# Mutating a nanobody against a lactoylglutathione lyase family protein

The surface this nanobody covers combines a stretch of beta strands with neighbouring loops, one of them rich in leucine and methionine. It belongs to a Pseudomonadota protein from the family of lactoylglutathione lyase and related lyases. All structures and binding effects here are computed, not measured, and may be mistaken.

Target: MRIEHVNLIVTDIDASIRFYQAAMPHWSVRASGEMDWYGRHRHWVHFGDDYHYLTLNDHGDGRDRLQLMHQVGVAHVGIEISSVDQLLERMEQAGYTPHQQGKGDERQNAYFLDPDGTEIEFVQYFSDQPDVRNR

Starting nanobody: QVQLVETGGGLVQAGGSLRLSCAASGNFTNFAVMGWFRQAPGKQRELVAAITINGLITYADSVKGRFTISRDNTKGSVYLQMNSLKPEDTAVYYCAARGTTLYGLEIYYWGRGTQVTVSS

Folding the sequences together gives this model.
């Protein structure tokens, strides 16, 4: 059992794809479509690998709340990767800069804002043992 | 270790302008989000404006078109240009910032606040 996807409402699907493909170069568009939604023309994309993906939709208005205090909602989304050092190199070459990164005994991580301000944590664990991975 | 210090508050007549500044101290200047809240006596603290490190901006409806937020990421500073001030803008204005620890805990920082008073 795993988290299979996250659905994001975004301002520009192509900008979102550029960001997430820089982080996950093996990801691609798996499906896409469009529909008329109460007079609003909507596009959607499934962007991922064979098992995991993001859904990107452009049907929303406004802007996500910019988390600045103790507000209820999603704080960030974590994605496990094999190497944070390699991720940082890919993201730098694509022009994306983390606002926070760190390395401890059990993990290394880096935090980015996507084009719409959604915070993404990329995390590498140094052990597969549950009690080590959990602190 | 991180301190936020506001400057630029004061007394101004209606229709006037003020510029608030907030500087972060210490060795951390890469806040994901910085912004301004205000609190009038007997009211709840409300968001005025926020800006992300990659440039996304949000304003409260009551200040759109009159206030402008900006930040200097190299200094960890945030600014609020307040134009066309109204008596209703009278409040203590607080600088705020969001950071994240190594273990993914969100850490919120607040300044002590600066008084803005708009006389009619």
């Amino acid at each position: 059992m795993r988290i299979e996807h996250v659905n994001l409402i975004v301002t520009d699907i192509d900008a979102s794809i550029r960001f997430y493909q820089a982080a996950m170069p093996h990801w691609s568009v798996r499906a896409s479509g469009e529909m008329d939604w109460y007079g609003r023309h909507r596009h959607w994309v499934h962007f991922g690998d064979d098992y995991h993906y993001l859904t990107l939709n452009d049907h929303g208005d406004g802007r996500d709340r910019l988390q600045l205090m103790h507000q209820v909602g999603v704080a960030h989304v974590g994605i496990e990767i094999s190497s944070v050092d390699q991720l940082l190199e890919r993201m730098e070459q694509a022009g994306y800069t983390p606002h926070q990164q760190g390395k401890g005994d059990e993990r290394q991580n880096a935090y980015f804002l996507d084009p719409d301000g959604t915070e993404i944590e990329f995390v590498q664990y140094f052990s597969d043992q549950p009690d080590v991975r959990n602190r | 270790q991180v301190q936020l210090v506001e400057t630029g508050g004061g007394l101004v007549q209606a229709g006037g302008s003020l510029r608030l500044s907030c500087a972060a101290s210490g060795n951390f200047t890469n806040f994901a989000v910085m912004g301004w809240f205000r609190q009038a006596p007997g009211k709840q603290r409300e968001l005025v404006a926020a800006i992300t490190i990659n440039g996304l901006i949000t304003y409260a409806d009551s200040v759109k078109g009159r206030f402008t937020i900006s930040r200097d990421n190299t200094k960890g500073s945030v600014y609020l240009q307040m134009n066309s001030l109204k008596p209703e803008d009278t409040a203590v204005y607080y600088c705020a910032a969001r950071g994240t620890t190594l273990y993914g805990l969100e850490i919120y920082y607040w300044g002590r606040g600066t008084q803005v008073t708009v006389s009619s």

Each mutant is compared with the working design, the best so far, beginning with the starting nanobody. Residues are the binder's unless assigned to the target.

## T58I, L102F and G104D

T58 in CDR2 touches target L66. In CDR3, L102 meets target G102, and the backbones of L102 and G104 hydrogen-bond to target N109 and Y111. Are these mutations predicted to help or harm binding?

Neither, really, so they are dropped. I58 gains target R63 as L56 loses it. D104 bonds to target Y111 but nears the negative target E121, so gains and costs may cancel.

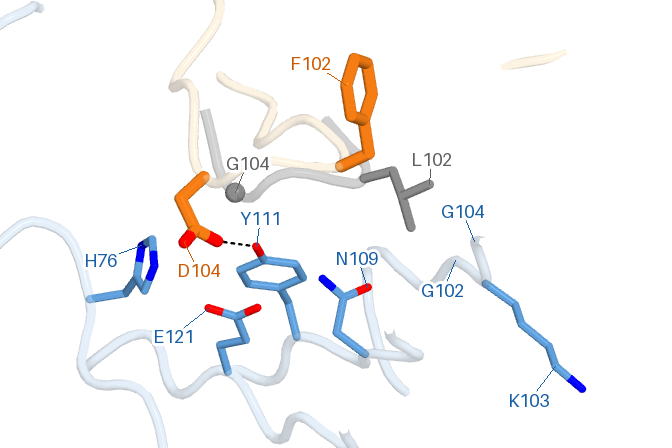
L102F and G104D near target N109, Y111 and E121, with old side chains gray, new ones orange and target residues blue. Here and below, any dashes link polar atoms that lie close in one sampled model; a bond that most other predictions lack is treated as absent in the text.

## R98L and E106L

In CDR3, R98 bonds to the backbone of target Q67 and forms a salt bridge with target E119, while E106 grazes target A75. Is this mutant predicted to bind more strongly?

No, it appears to bind far more weakly, and no reliable binding position emerges. Leucine's inability to make polar side-chain bonds may contribute.

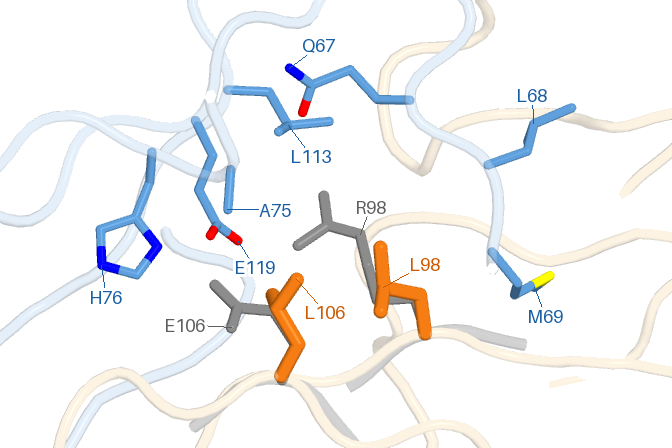
R98L and E106L near target Q67, A75 and E119.

## Y103W and E106D

Y103 in CDR3 brushes target R107 and Y111, and E106 is similarly peripheral. Does the modelled binder become less sticky with these mutations?

No, it is predicted to be about equally sticky, and neither is kept. W103 stays marginal, and D106 sits near the like charge of target E119.

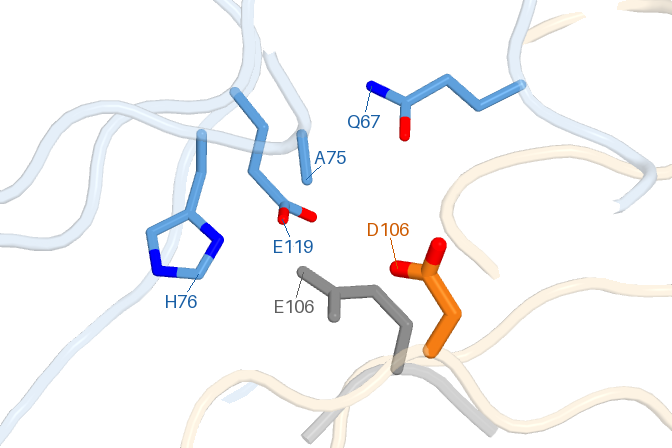
E106D near target A75 and E119.

## L102S and Y108D

L102 rests on target G102, while Y108 in CDR3 covers target L68, M69 and H70. How do these mutations alter recognition?

Predicted recognition worsens. D108 retains only target M69, framework F37 loses that residue, and R98's salt bridge disappears. Replacing an aromatic ring with a charge beside a greasy loop is a likely cause.

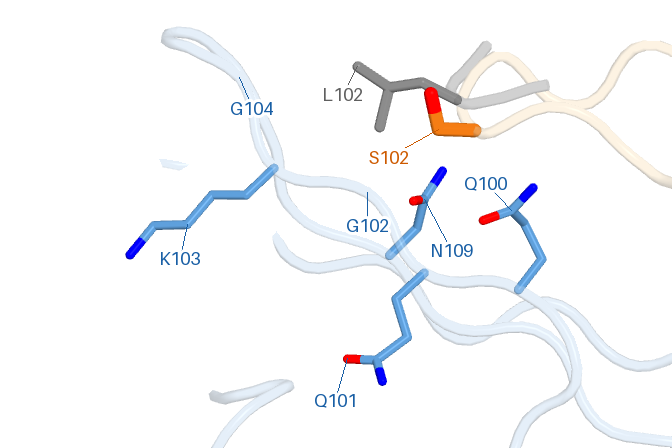
L102S near target G102 and N109.

## R98N and Y103R

R98 holds target Q67 and E119, whereas Y103 hardly engages. Is this a gain-of-affinity pair?

No, predicted affinity is about unchanged, and the working design stands. N98 touches target L68 and bonds to the backbone of target M69. R103 bonds to the backbone of target R135, though it nears the positive target R107. The new bonds may offset the lost salt bridge.

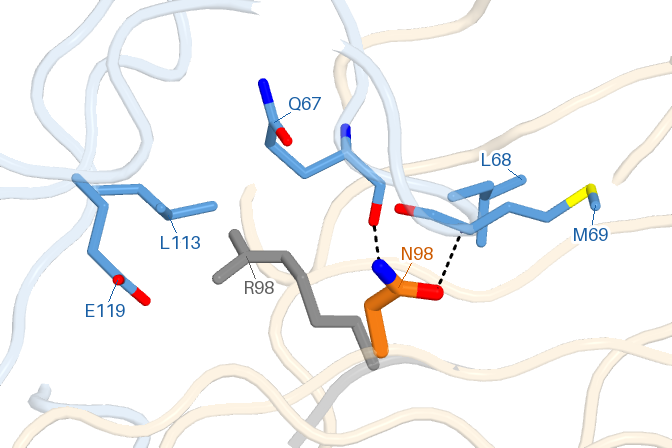
R98N near target L68, M69 and E119.

## T58N and E106V

T58 lies against target L66, and E106 skims target A75. If the binder carried these mutations, would binding get stronger?

No, it is expected to stay about the same, so both are set aside. N58 preserves its contact and V106 remains peripheral. R98 adds a bond to the backbone of target A75, without evident benefit.

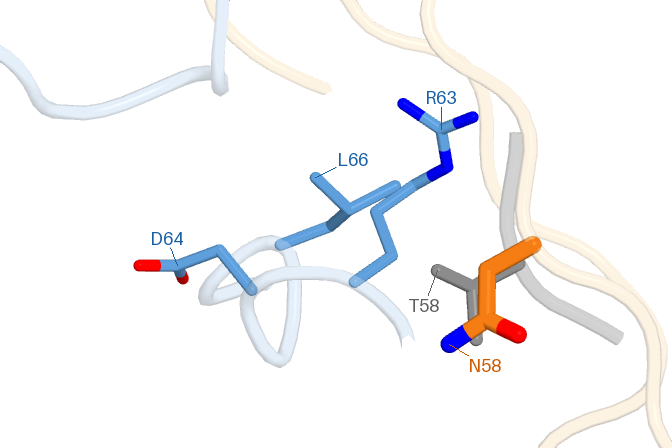
T58N near target R63 and L66.

## I53E, A97W and T101R

I53 in CDR2 leans on target H99. In CDR3, A97 just reaches target L68, and T101 grazes target Q100 and Y111. Do these mutations help or harm binding?

They harm predicted binding greatly, leaving no dependable model of the complex. New charges or tryptophan's bulk could be responsible, but their effects cannot be separated.

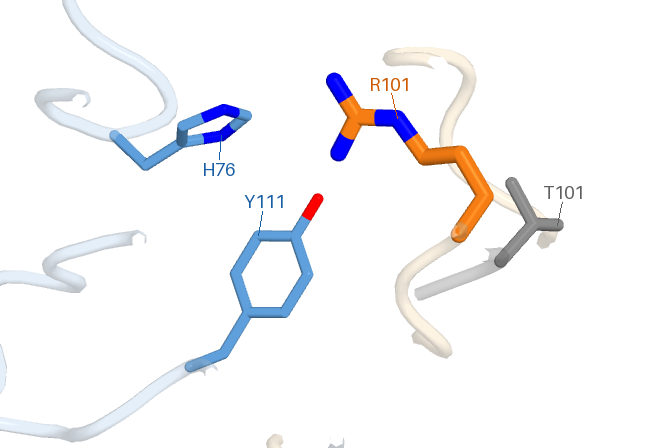
T101R near target H76 and Y111.

## R98S, T100H and T101E

R98 pairs with target E119. T100, beside the lightly engaged T101, touches target Y111 and bonds through its backbone to target Q100. Is this CDR3 mutant predicted to bind more strongly?

No, it appears much weaker and cannot be placed with confidence. Removing a positive charge and adding a negative one may suit this partly acidic surface poorly.

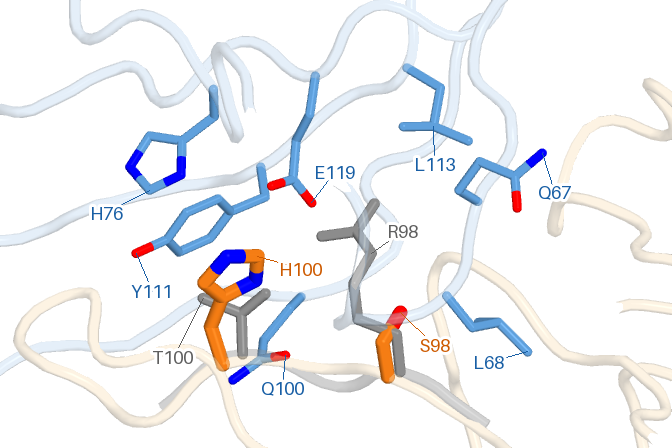
T100H and R98S near target Q100, Y111 and E119.

## I57T, L102S and E106S

The backbone of I57 in CDR2 bonds to target R63, L102 meets target G102, and E106 contributes little contact. Does this mutant become less sticky?

No, its computed stickiness is similar, and it is not adopted. T57 loses the bond, while S102 touches target Q100 and keeps its backbone bond to target N109. Leucine seems dispensable here.

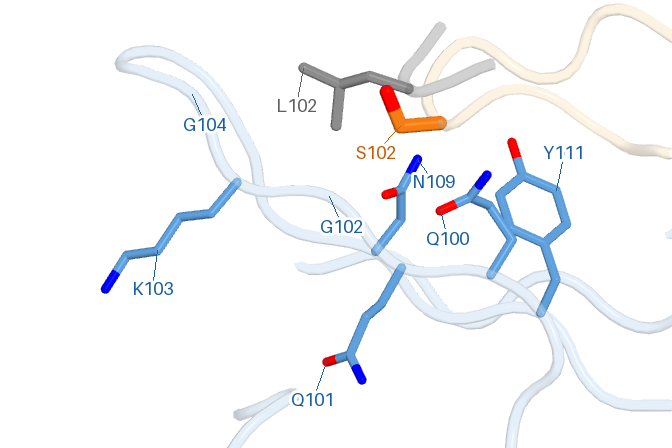
L102S near target Q100 and N109.

## A32I and L56Y

A32 in CDR1 sits against target H99, and L56 in CDR2 against target R63 and D116. How does enlarging both alter recognition?

Predicted recognition worsens sharply, with no trustworthy placement. Crowding at either site is plausible.

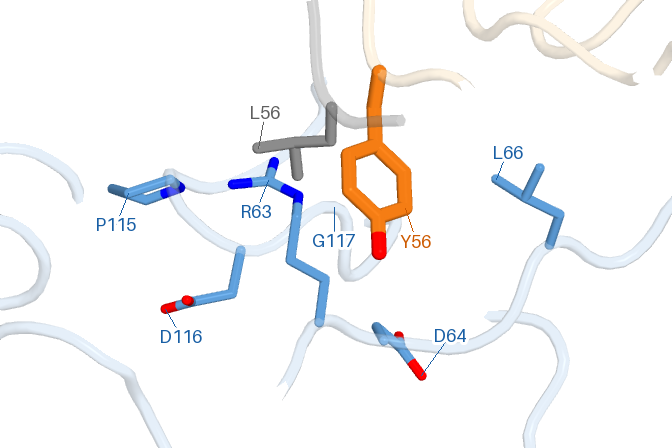
L56Y near target R63 and D116.

## I53V, T100I and L102S

I53 contacts target H99, T100 target Y111, and L102 target G102. Do these mutations bring a gain in affinity?

Yes, predicted affinity improves, and this becomes the working design. V53 adds target L113, I100 lies against both target Q100 and Y111, and S102 keeps only its backbone bond. Better nonpolar packing at 53 and 100 may explain the gain, though no mutation is isolated.

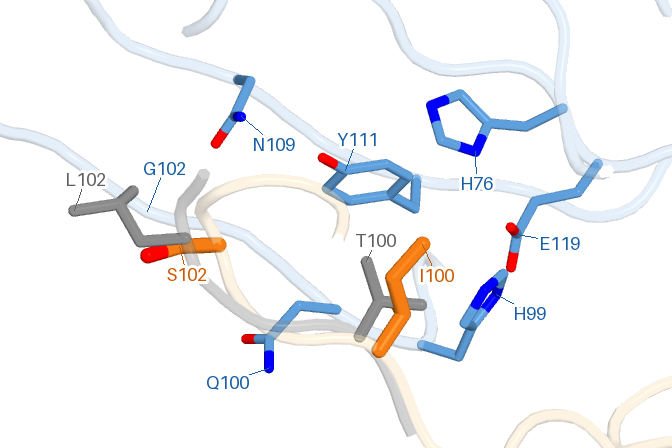
L102S and T100I near target Q100, N109 and Y111.

## N30S and S102F

N30 in CDR1 now touches target H99, and S102 offers just its backbone to target N109. Would these mutations strengthen binding?

Yes, it is predicted to strengthen, and both carry forward. S30 keeps the same contact. F102 spreads over target G102, K103, R107 and N109, adding a backbone bond to target Y111. The ring probably helps, although it brought no net gain alongside T58I and G104D.

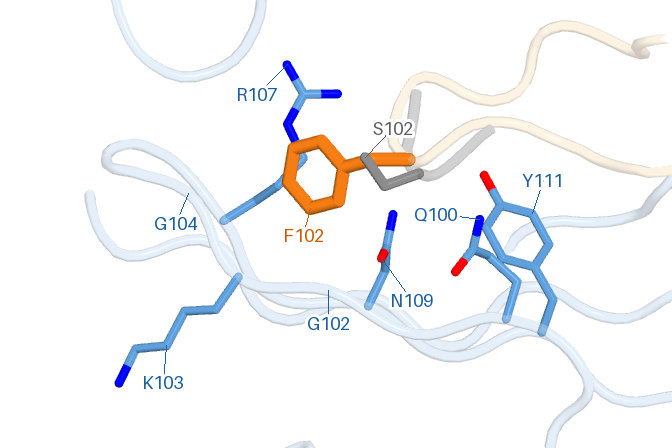
S102F near target K103, R107 and N109.

## L56I and R98S

L56 spans target R63 and D116, while R98 touches target Q67 and L68 and pairs with target E119. Do these mutations help or harm?

They harm predicted binding. I56 loses target R63, and S98 makes no lasting contact. Serine is probably too short to replace arginine's interactions.

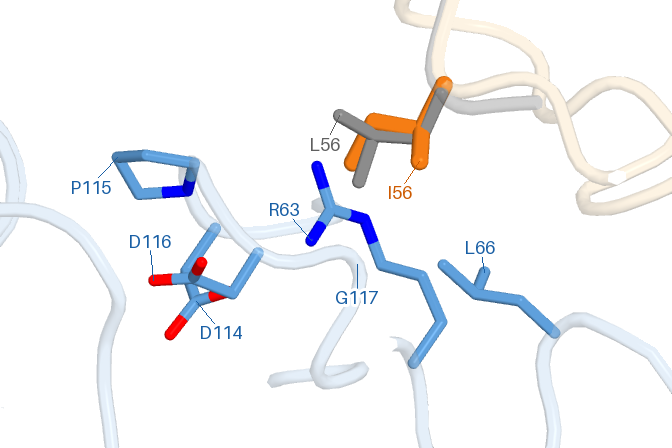
L56I near target R63 and D116.

## A32I and F102S

A32 meets target H99, and F102 covers the patch around target K103 and R107. Is this mutant predicted to bind more strongly?

No, it appears far weaker. I32 adds target L113 and E119, but S102 loses the ring's contacts and I57 its bond to target R63. Lost packing and crowding may both contribute.

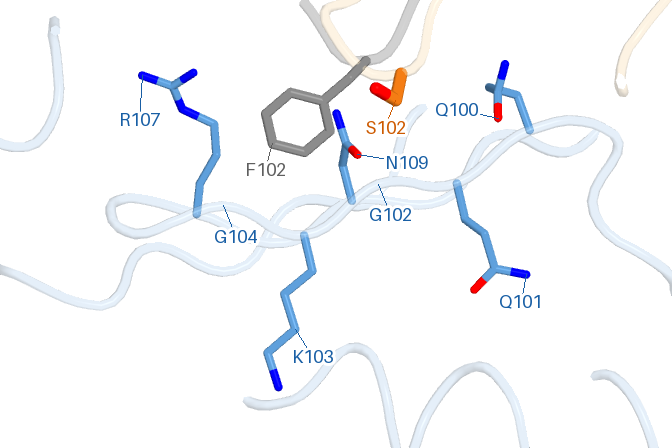
F102S near target K103, R107 and N109.

## T101S and E106P

T101 only brushes target Q100 and Y111, as E106 does target A75. Does changing these CDR3 residues make the binder less sticky?

No, it is predicted to become stickier, and both mutations join the working design. S101 remains marginal and P106 has no stable contact, while N54 gains a bond to the backbone of target L113. The contacts explain little; proline may stiffen the loop.

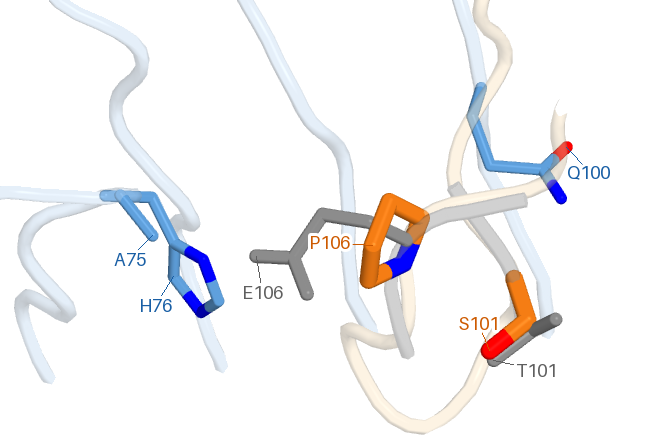
T101S and E106P near target A75, H76 and Q100.

## L56F and F102I

L56 rests on target R63 and D116, and F102 reaches target K103 and R107. How do these mutations alter recognition?

Modelled recognition becomes far worse. F56 leaves target R63 to lie along target P115, D116 and G117. I102 keeps both backbone bonds but packs only against target G102. Side-chain shape seems to matter beyond greasiness.

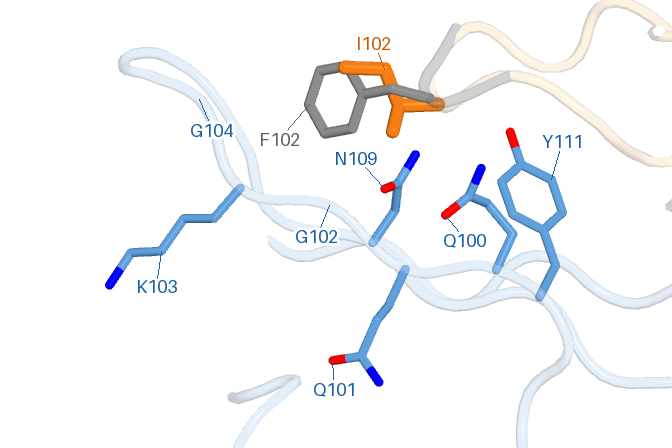
F102I near target G102, N109 and Y111.

## The resulting design and what the target wants

The best design carries N30S, I53V, T100I, T101S, L102F and E106P, and is predicted to bind far better than the start.

Final nanobody: QVQLVETGGGLVQAGGSLRLSCAASGNFTSFAVMGWFRQAPGKQRELVAAITVNGLITYADSVKGRFTISRDNTKGSVYLQMNSLKPEDTAVYYCAARGISFYGLPIYYWGRGTQVTVSS

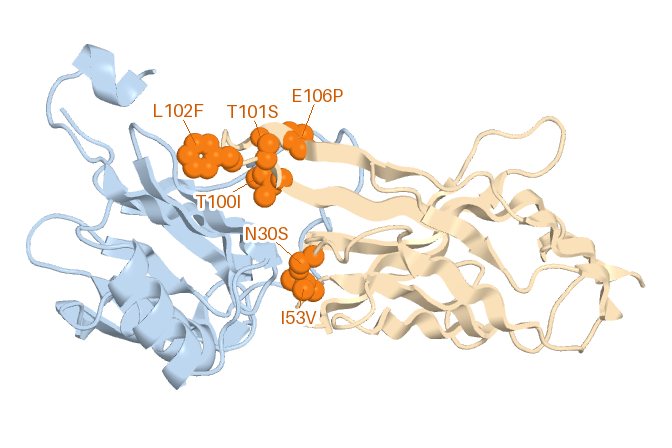
The final complex, with the target pale blue, the binder pale orange and side chains that differ from the start as orange spheres.

The predictions favor hydrophobic cover for the target's L66, L68 and M69, supplied by V33, F37, A50, A96, Y108 and W110. Along the target's strands, they favor backbone hydrogen bonds from CDR3, with nonpolar V53 and I100 and an aromatic F102. Arginine at 98 complements target E119, although asparagine is tolerated alongside Y103R. Leucine suits 56, and small S101 with P106 suits the interface's edge.

The predictions argue against extra bulk at 32, aromatic rings at 56, leucine or serine at 98, and charges at 53, 101 or 108. Each warning comes from combined mutations, so each remains an inference.